# Side-chain replacements in an antibody Fv against an ABM domain-containing protein

Our target, an ABM domain-containing protein from Actinomycetes: MAATSAGWKVELGEFGRWLTAEHQVVRGGRRWLVGLTPVGREVVAMVVWRDDALVDHARGTEREMAVLAHRTLIGIVEDRAG

Our starting antibody Fv: VH: EVKLEESGGGLVQPGGSMKLSCVASGFNFDQANINWVRQSPEKGLEWVAEIEFTPNRSVTYYAESVKGRFTISSDKSKRSVYLQMNNLRAEDTGIYFCSLEILFDQYWGQGTLVTVSS VL: QAVVTQESALTTSPGETVTLTCRSSTGAITKGSVLNWVQEKPDHLFTGLIGGVSNRNPGVPARFSGSLIGDKAALTITGAQTDDEAIYFCALIIGLDWVFGGGTKLTVL

Predicted structure:
Amino acid sequence: MAATSAGWKVELGEFGRWLTAEHQVVRGGRRWLVGLTPVGREVVAMVVWRDDALVDHARGTEREMAVLAHRTLIGIVEDRAG
Amino acid sequence: EVKLEESGGGLVQPGGSMKLSCVASGFNFDQANINWVRQSPEKGLEWVAEIEFTPNRSVTYYAESVKGRFTISSDKSKRSVYLQMNNLRAEDTGIYFCSLEILFDQYWGQGTLVTVSS
Amino acid sequence: QAVVTQESALTTSPGETVTLTCRSSTGAITKGSVLNWVQEKPDHLFTGLIGGVSNRNPGVPARFSGSLIGDKAALTITGAQTDDEAIYFCALIIGLDWVFGGGTKLTVL
Repeated sequence: MAATSAGWKVELGEFGRWLTAEHQVVRGGRRWLVGLTPVGREVVAMVVWRDDALVDHARGTEREMAVLAHRTLIGIVEDRAG
Repeated sequence: EVKLEESGGGLVQPGGSMKLSCVASGFNFDQANINWVRQSPEKGLEWVAEIEFTPNRSVTYYAESVKGRFTISSDKSKRSVYLQMNNLRAEDTGIYFCSLEILFDQYWGQGTLVTVSS
Repeated sequence: QAVVTQESALTTSPGETVTLTCRSSTGAITKGSVLNWVQEKPDHLFTGLIGGVSNRNPGVPARFSGSLIGDKAALTITGAQTDDEAIYFCALIIGLDWVFGGGTKLTVL
């Protein structure tokens, strides 16, 4: 069963940096999760899961990945007539 | 398939220099963290240095015990990461591994032995 | 200075469930921690098992799982096999440094 969006969950780490964040959405009968997770000291990964399968990832600064994650969520929500 | 191979180890006298190489294939360098980690009977596994890549830049980090003596570097055209080791000490003796992380997945090479002895 | 602590040795039997733990001297390990579990077999053969708290590396058998138990990271082997006899390390970033634990020698008898 796909879960509805719960909004971003952010666990603050040392000095208030994002440790993890995630947003879930049900779209087109699929359960999507877009998440941010630290993978280095100043490097964050953006990950996309669909129905528990990893379908995309990227990495960069926290700010870059937050922007990319929001764009990705918008794309999922607005996708498609397909 | 991700593949890693270290080379360049050997015997060196204290105060000497040595350069290690790690040839790495099967992945996108811009998405990777690459580490040098060494193993000795006295200290077990000990992190030495790391280079973290992103598409826009790379950042290097060093263990305090090697700062100023060791330099990690890369040459993407040769798919290689290097560890230049200067002013070597007996406590630098160990098997040196390169290890690679992509997202959550970690890969290790076979190691290359460095012996620092008079 | 930060220390990562693991059991020095554990013994189990084939088919048993065993849990190895990893503790940081500087604070709780959380789901956002950058950490790895790695297996060492003779002769110095290192294989990544778990990245982050719970993400299995490709090809790692499903009997290996990662979790948090209180403030510690845990590696659980559900249904241990004789082939799981090895040394298991955890490592995590504390400050700017990767810090390795001393490793747990797992014996399967």

The site centered on the target's loop from Val39 to Val43 and on neighboring strands bearing Thr37, Val47, His57 and Arg59. Two arginines, Arg41 and Arg59, drew most of the polar contacts. Every structure and every verdict on binding came from computation, with nothing measured.

I'll mark antibody residues HC (heavy chain) or LC (light chain), numbered sequentially along each; unmarked residues are the target's. A script chose the replacements, building each candidate on the best design so far, which I'll call the reference.

## HC p.Asp30Ser, HC p.Leu103Tyr and LC p.Gly95Thr

Engagement of the target by this variant was predicted to wane sharply. No reliable bound structure emerged. HC Leu103, in CDR-H3, had rested against Val47 and His57, where a larger, polar tyrosine may have fitted poorly. The other two positions had only grazed the arginines.

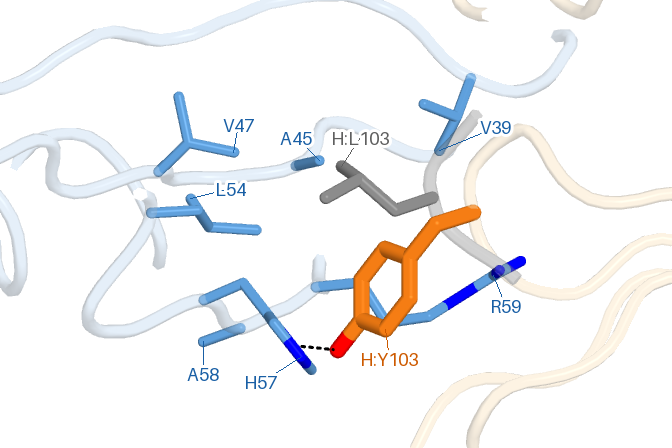
HC p.Leu103Tyr near Val47 and His57, with the old side chain gray, the new one orange and target residues blue. Here and below, any dashes link polar atoms that lie close in one sampled model; the text follows the consensus of the predictions, so the two can differ.

## HC p.Asn56Lys, LC p.Val34Ile and LC p.Leu96Lys

These replacements were predicted to be favorable for binding, and this candidate became the reference. In CDR-H2, HC Lys56 turned a faint contact with Glu64, on a helix, into a salt bridge. In CDR-L1, the larger LC Ile34 covered Gly40 as well as Pro38 and Val39, while LC Ile93 relinquished Gly40. LC Lys96 kept leucine's packing and backbone hydrogen bond with Arg41. Either new contact could have helped.

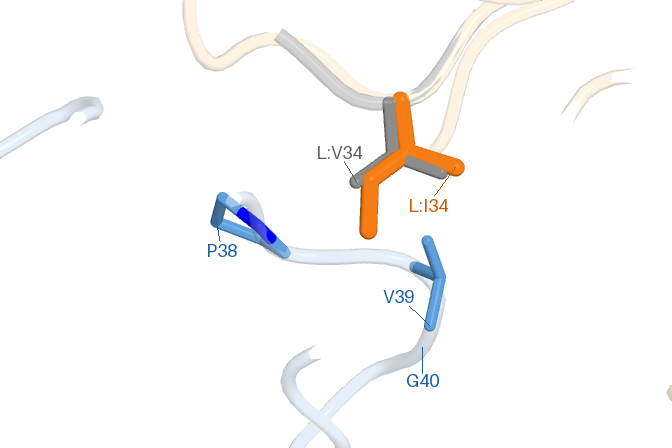
LC p.Val34Ile beside Pro38, Val39 and Gly40.

## HC p.Glu52Gln, HC p.Pro55Asp and LC p.Asn55Leu

In the model, this candidate associated far less readily than the reference. HC Glu52, in CDR-H2, had packed against Gly40 and Val43 and held Arg41 by both a salt bridge and a hydrogen bond to its backbone. Glutamine, similarly shaped but uncharged, merely brushed the loop, suggesting that the charge mattered. Neither other new residue made lasting contact.

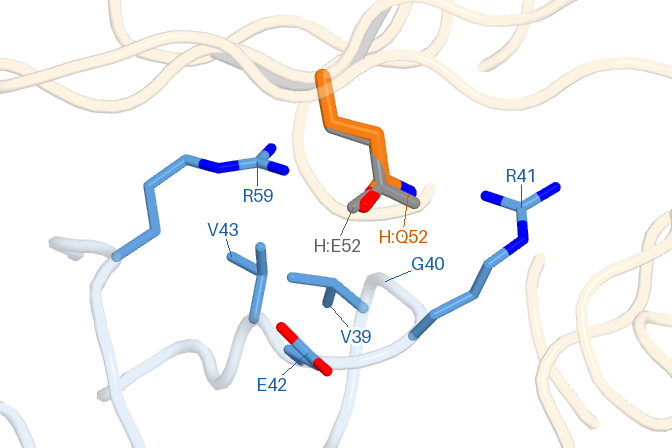
HC p.Glu52Gln at the loop from Val39 to Val43.

## HC p.Asn33Asp, HC p.Thr54Asp and LC p.Thr30Phe

Predicted engagement fell steeply here. In CDR-H1, HC Asp33 formed a salt bridge with Arg59, but asparagine had hydrogen-bonded to both Arg59 and the Val39 backbone, and aspartate lacks its donor group. HC Asp54 left Val43 for Arg59, and LC Phe30 left Leu19 for Gly13 and Glu14. The added ion pair apparently could not offset the losses.

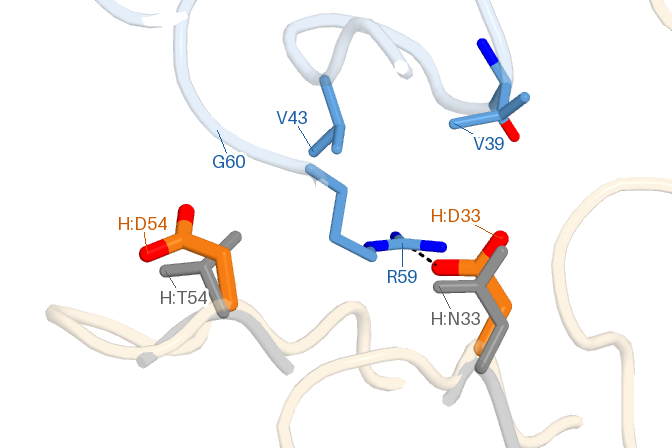
HC p.Thr54Asp and HC p.Asn33Asp among Val39, Val43, Arg59 and Gly60.

## HC p.Phe104Asn, LC p.Thr30Asp and LC p.Ile93Leu

This trio was computed to be unfavorable for binding. HC Phe104, in CDR-H3, had lain against Thr37, a contact the small, polar asparagine lost. LC Asp30 traded packing on Leu19 for a hydrogen bond to the Glu14 backbone, while LC Leu93 still leaned on Arg41. Reduced nonpolar contact was a plausible cause.

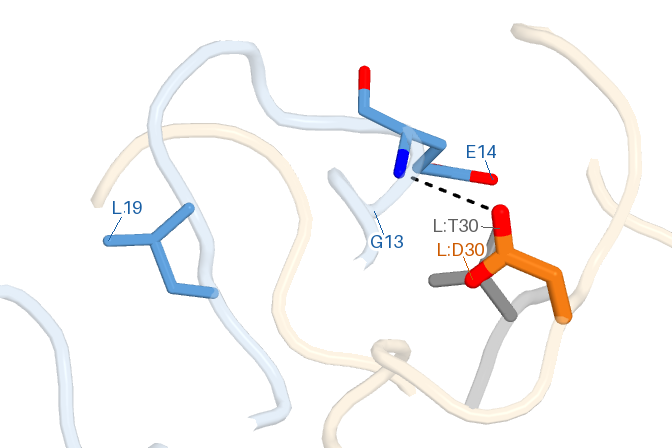
LC p.Thr30Asp near Gly13, Glu14 and Leu19.

## HC p.Asn33Thr, HC p.Thr54Leu and HC p.Lys56Trp

We expected this variant to associate less readily than the reference. HC Thr33 bonded to Arg59 but missed Val39, HC Leu54 exchanged Gly60 for Arg59, and uncharged HC Trp56 abandoned Glu64. Nearby, HC Gln31 stopped packing against Arg59, and HC Glu52 against Gly40. No single loss could take the blame.

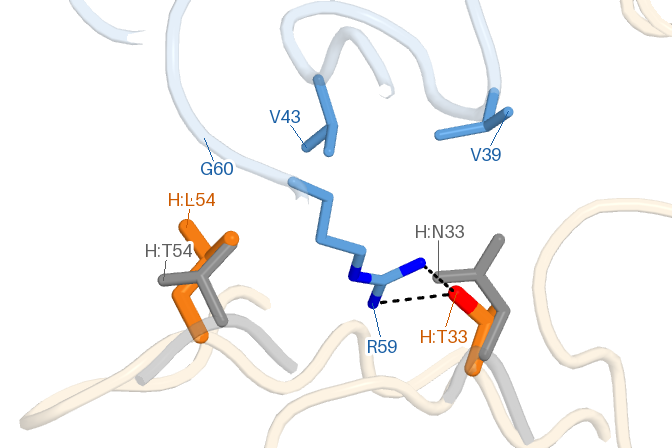
HC p.Thr54Leu and HC p.Asn33Thr among Val39, Val43, Arg59 and Gly60.

## HC p.Asn33Arg, LC p.Gly32Gln and LC p.Ile34Asp

Modelled engagement dropped sharply, and the Fv could not be placed with confidence. We could only infer why: HC Arg33 would have brought positive charge beside Arg59, LC Asp34 would have faced nonpolar Pro38 and Val39, and LC Gln32 added bulk where glycine had skimmed Leu19, Thr20 and Pro38.

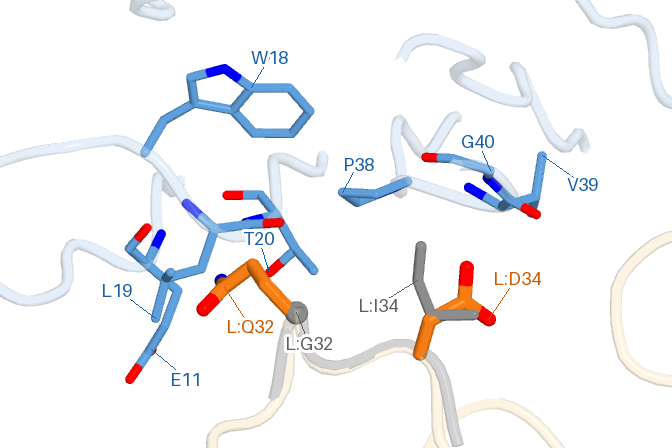
LC p.Ile34Asp and LC p.Gly32Gln, superposed on the reference pose near Leu19, Pro38 and Val39.

## HC p.Glu52Arg, HC p.Arg57Gln and LC p.Lys31Asn

These replacements were strongly unfavorable for predicted binding. Without a trustworthy complex, my main suspect was the charge reversal at HC position 52, which would have repelled Arg41. HC Arg57 had only grazed Glu42 and Thr61, and LC Lys31 had rested on Glu11.

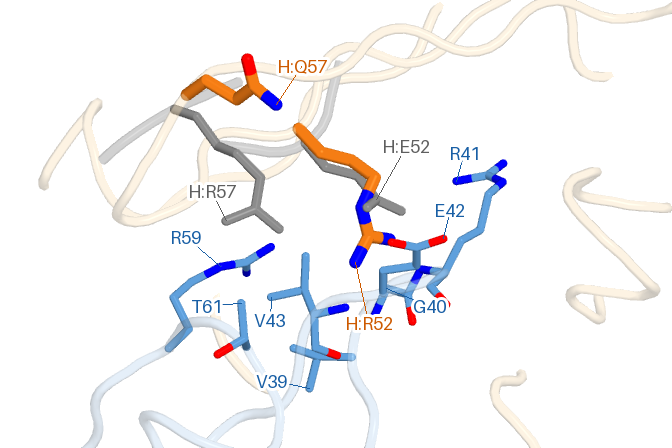
HC p.Glu52Arg and HC p.Arg57Gln, superposed on the reference pose near Arg41, Glu42 and Thr61.

## HC p.Phe104His, LC p.Lys31Tyr and LC p.Ile93Gly

This candidate was predicted to associate much less readily than the reference. Its placement was uncertain. Histidine offered Thr37 a more polar ring, tyrosine removed a positive charge beside Glu11, and glycine removed the CDR-L3 side chain that had supported Arg41. Any of these might have contributed.

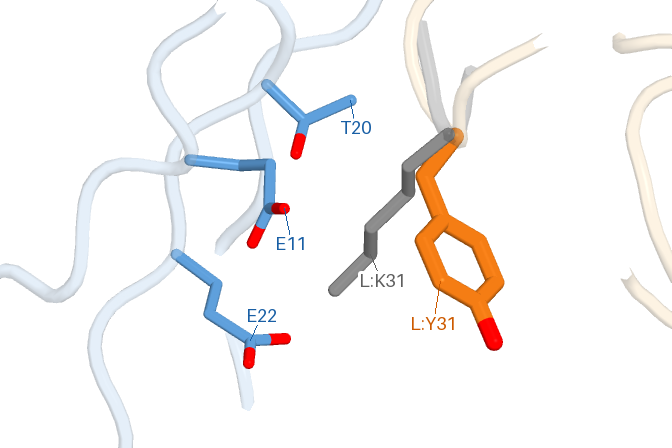
LC p.Lys31Tyr, superposed on the reference pose near Glu11, Thr20 and Glu22.

## HC p.Ile102Pro, HC p.Phe104Leu and LC p.Ile93Met

Computed engagement waned greatly, again without a dependable structure. HC Ile102 had scarcely reached His57, but proline restricts the backbone and might have reshaped CDR-H3. The other replacements kept hydrophobic character while altering the shapes that had met Thr37 and Arg41.

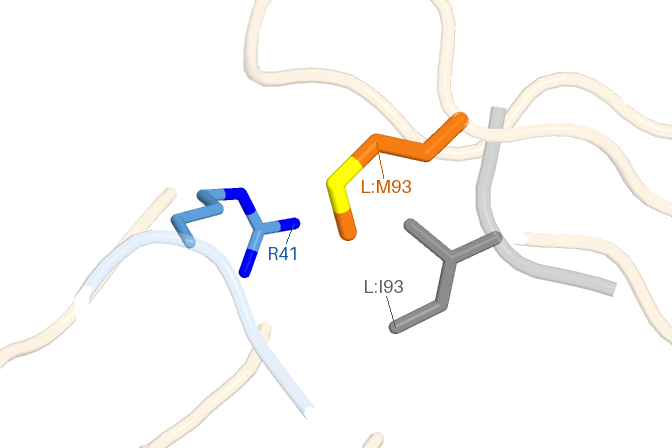
LC p.Ile93Met beside Arg41.

## HC p.Glu50Gly, HC p.Glu101Thr and LC p.Trp98Asp

The prediction found this combination favorable for binding, and we carried it forward as the reference. HC Gly50 gave up a salt bridge with Arg41, but LC Asp98 formed one from CDR-L3, where tryptophan had hardly made contact. Arg41 thus changed partners, perhaps gaining a better-placed carboxylate. HC position 101 stayed clear of the target. Elsewhere, HC Phe104 settled against Trp49, while LC Lys96 stopped packing against Arg41.

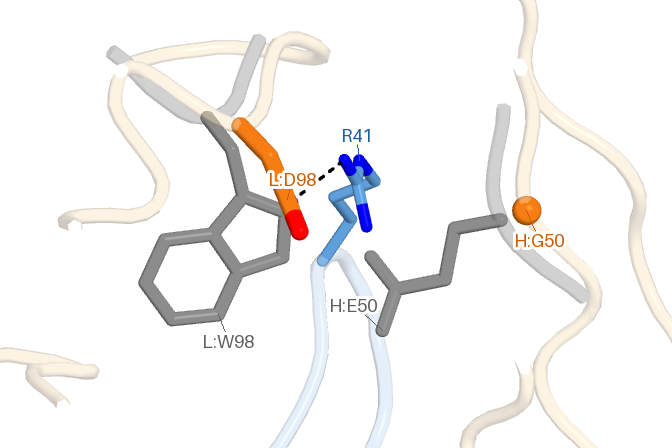
LC p.Trp98Asp and HC p.Glu50Gly around Arg41.

## HC p.Asp30Arg, HC p.Arg57Tyr and LC p.Asp98Gly

This variant was modelled as associating far less readily than the new reference. Two salt bridges vanished: LC Asp98 with Arg41, and HC Arg57 with Glu64, a pair present in that reference. HC Phe104 also left Trp49. HC Arg30, like aspartate, only brushed Arg59. Lost charge pairing seemed the likeliest explanation.

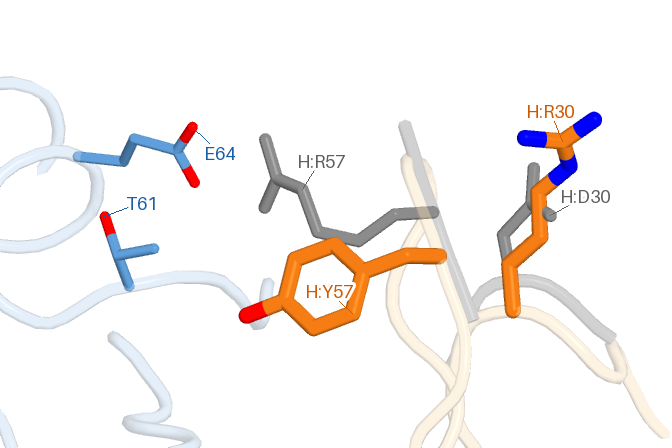
HC p.Arg57Tyr and HC p.Asp30Arg, with Thr61 and Glu64.

## HC p.Lys56Arg, HC p.Arg57Lys and LC p.Lys96Arg

Predicted engagement persisted essentially unchanged, so the reference stayed. HC Arg56 maintained the bridge to Glu64, although HC Lys57 made no lasting contact, suggesting that one partner could suffice. LC Arg96 preserved the hydrogen bond to Arg41, which came from the antibody's backbone.

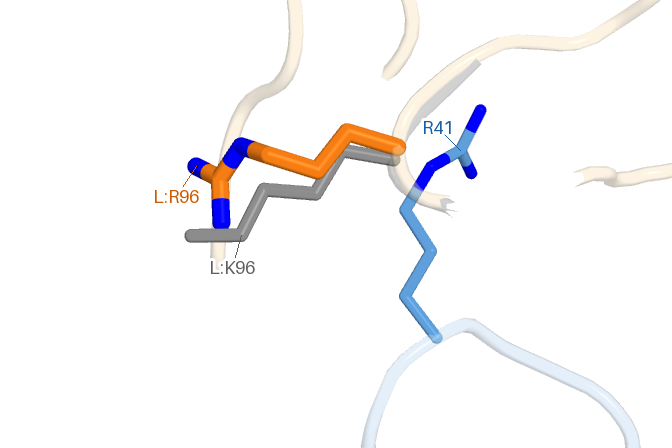
LC p.Lys96Arg beside Arg41.

## HC p.Gln31Glu, LC p.Ile34Val and LC p.Lys96Leu

These replacements, two of them reversions, were predicted to be unfavorable for binding. HC Glu31 kept its backbone hydrogen bond to Arg59 but lost packing against His57 and Arg59. LC Val34 ceded Gly40 to LC Ile93. Although LC Leu96 packed against Arg41, the LC Asp98 bridge disappeared, as did HC Phe104's contact with Trp49.

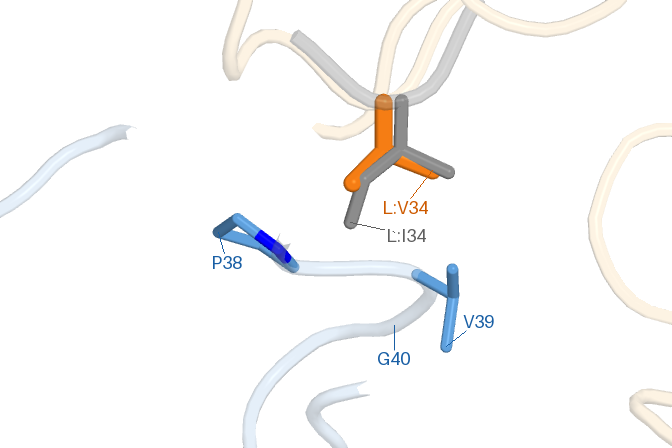
LC p.Ile34Val against Pro38, Val39 and Gly40.

## HC p.Glu52Leu, HC p.Thr54Asp and HC p.Pro55Arg

We expected far weaker association than with the reference. No credible complex emerged from this reworking of CDR-H2. Leucine could not supply glutamate's polar bonds to Arg41, aspartate put charge where threonine had packed against Val43, Arg59 and Gly60, and arginine might have repelled Arg59.

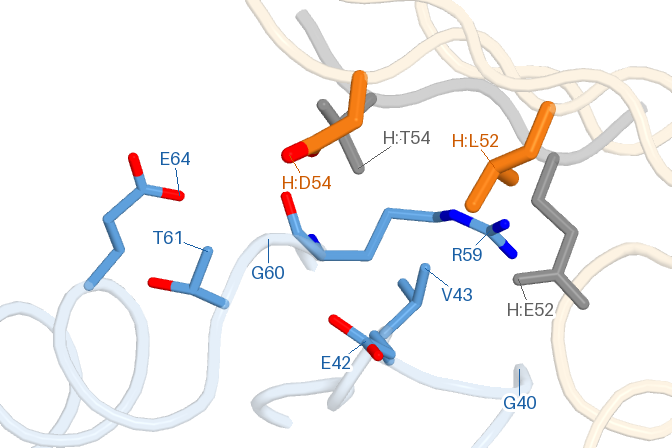
HC p.Glu52Leu and HC p.Thr54Asp, superposed on the reference pose near Gly40, Val43 and Arg59.

## HC p.Phe104Tyr, LC p.Ile34Val and LC p.Asn55Asp

Engagement by this variant waned in the prediction. HC Tyr104, just a hydroxyl larger than phenylalanine, only skimmed Trp49 and Thr37. LC Val34 again yielded Gly40 to LC Ile93, and LC position 55 remained at the fringe of Trp49. Looser packing at either of the first two positions could have been responsible.

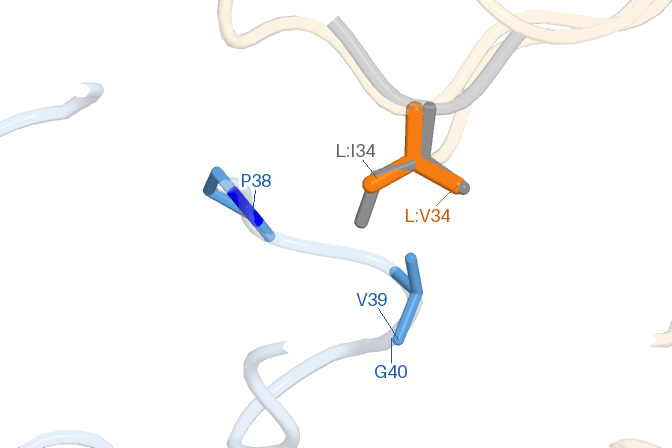
LC p.Ile34Val next to Pro38, Val39 and Gly40.

## HC p.Glu52Gln, HC p.Arg57Ala and LC p.Ile93Glu

This set was computed to be highly unfavorable for binding. HC Gln52 kept the hydrogen bond to Arg41's backbone but lost the salt bridge and Val43. HC Ala57 lost Glu64, and HC Thr54 slipped off Gly60. LC Glu93 gained both a salt bridge and a hydrogen bond with Arg41, yet a carboxylate there apparently could not compensate.

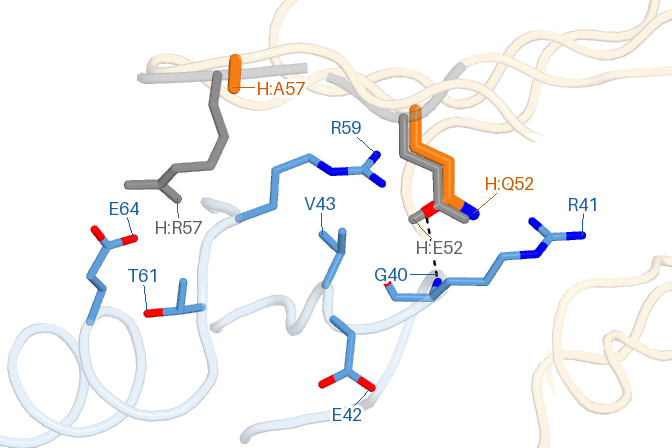
HC p.Glu52Gln and HC p.Arg57Ala, with Arg41, Val43 and Glu64.

## The design and its target

The best design overall: VH: EVKLEESGGGLVQPGGSMKLSCVASGFNFDQANINWVRQSPEKGLEWVAGIEFTPKRSVTYYAESVKGRFTISSDKSKRSVYLQMNNLRAEDTGIYFCSLTILFDQYWGQGTLVTVSS VL: QAVVTQESALTTSPGETVTLTCRSSTGAITKGSILNWVQEKPDHLFTGLIGGVSNRNPGVPARFSGSLIGDKAALTITGAQTDDEAIYFCALIIGKDDVFGGGTKLTVL

It carried HC p.Glu50Gly, HC p.Asn56Lys, HC p.Glu101Thr, LC p.Val34Ile, LC p.Leu96Lys and LC p.Trp98Asp. Its predicted binding was far better than the starting design's, with moderate confidence in the interface.

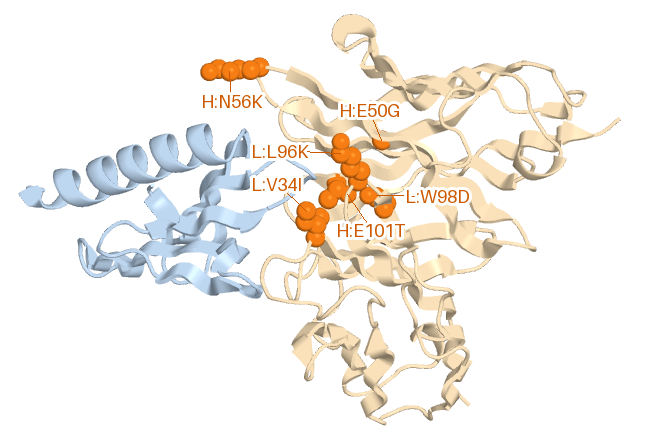
The whole complex, with the target pale blue, the Fv pale orange and side chains differing from the start as orange spheres.

So what did this target want? Because replacements came in threes, every assignment remained an inference. The predictions favored carboxylates at HC 52 and LC 98 for Arg41, supported by HC Tyr61 and LC Ile93, and lysine or arginine at HC 56 for Glu64. They favored neutral HC Asn33 linking Val39 to Arg59, with HC Gln31 and HC Phe53 bonding to Arg59 through their backbones and compact HC Thr54 alongside. For packing, they preferred LC Ile34 over Pro38 to Gly40, HC Leu103 against Val47, Leu54 and His57, and HC Phe104 against Trp49.

They argued against removing the charge at HC 52, replacing HC Asn33 or HC Phe104, and putting acids against nonpolar patches. Above all, they disfavored gaining a salt bridge at the expense of several well-fitted contacts.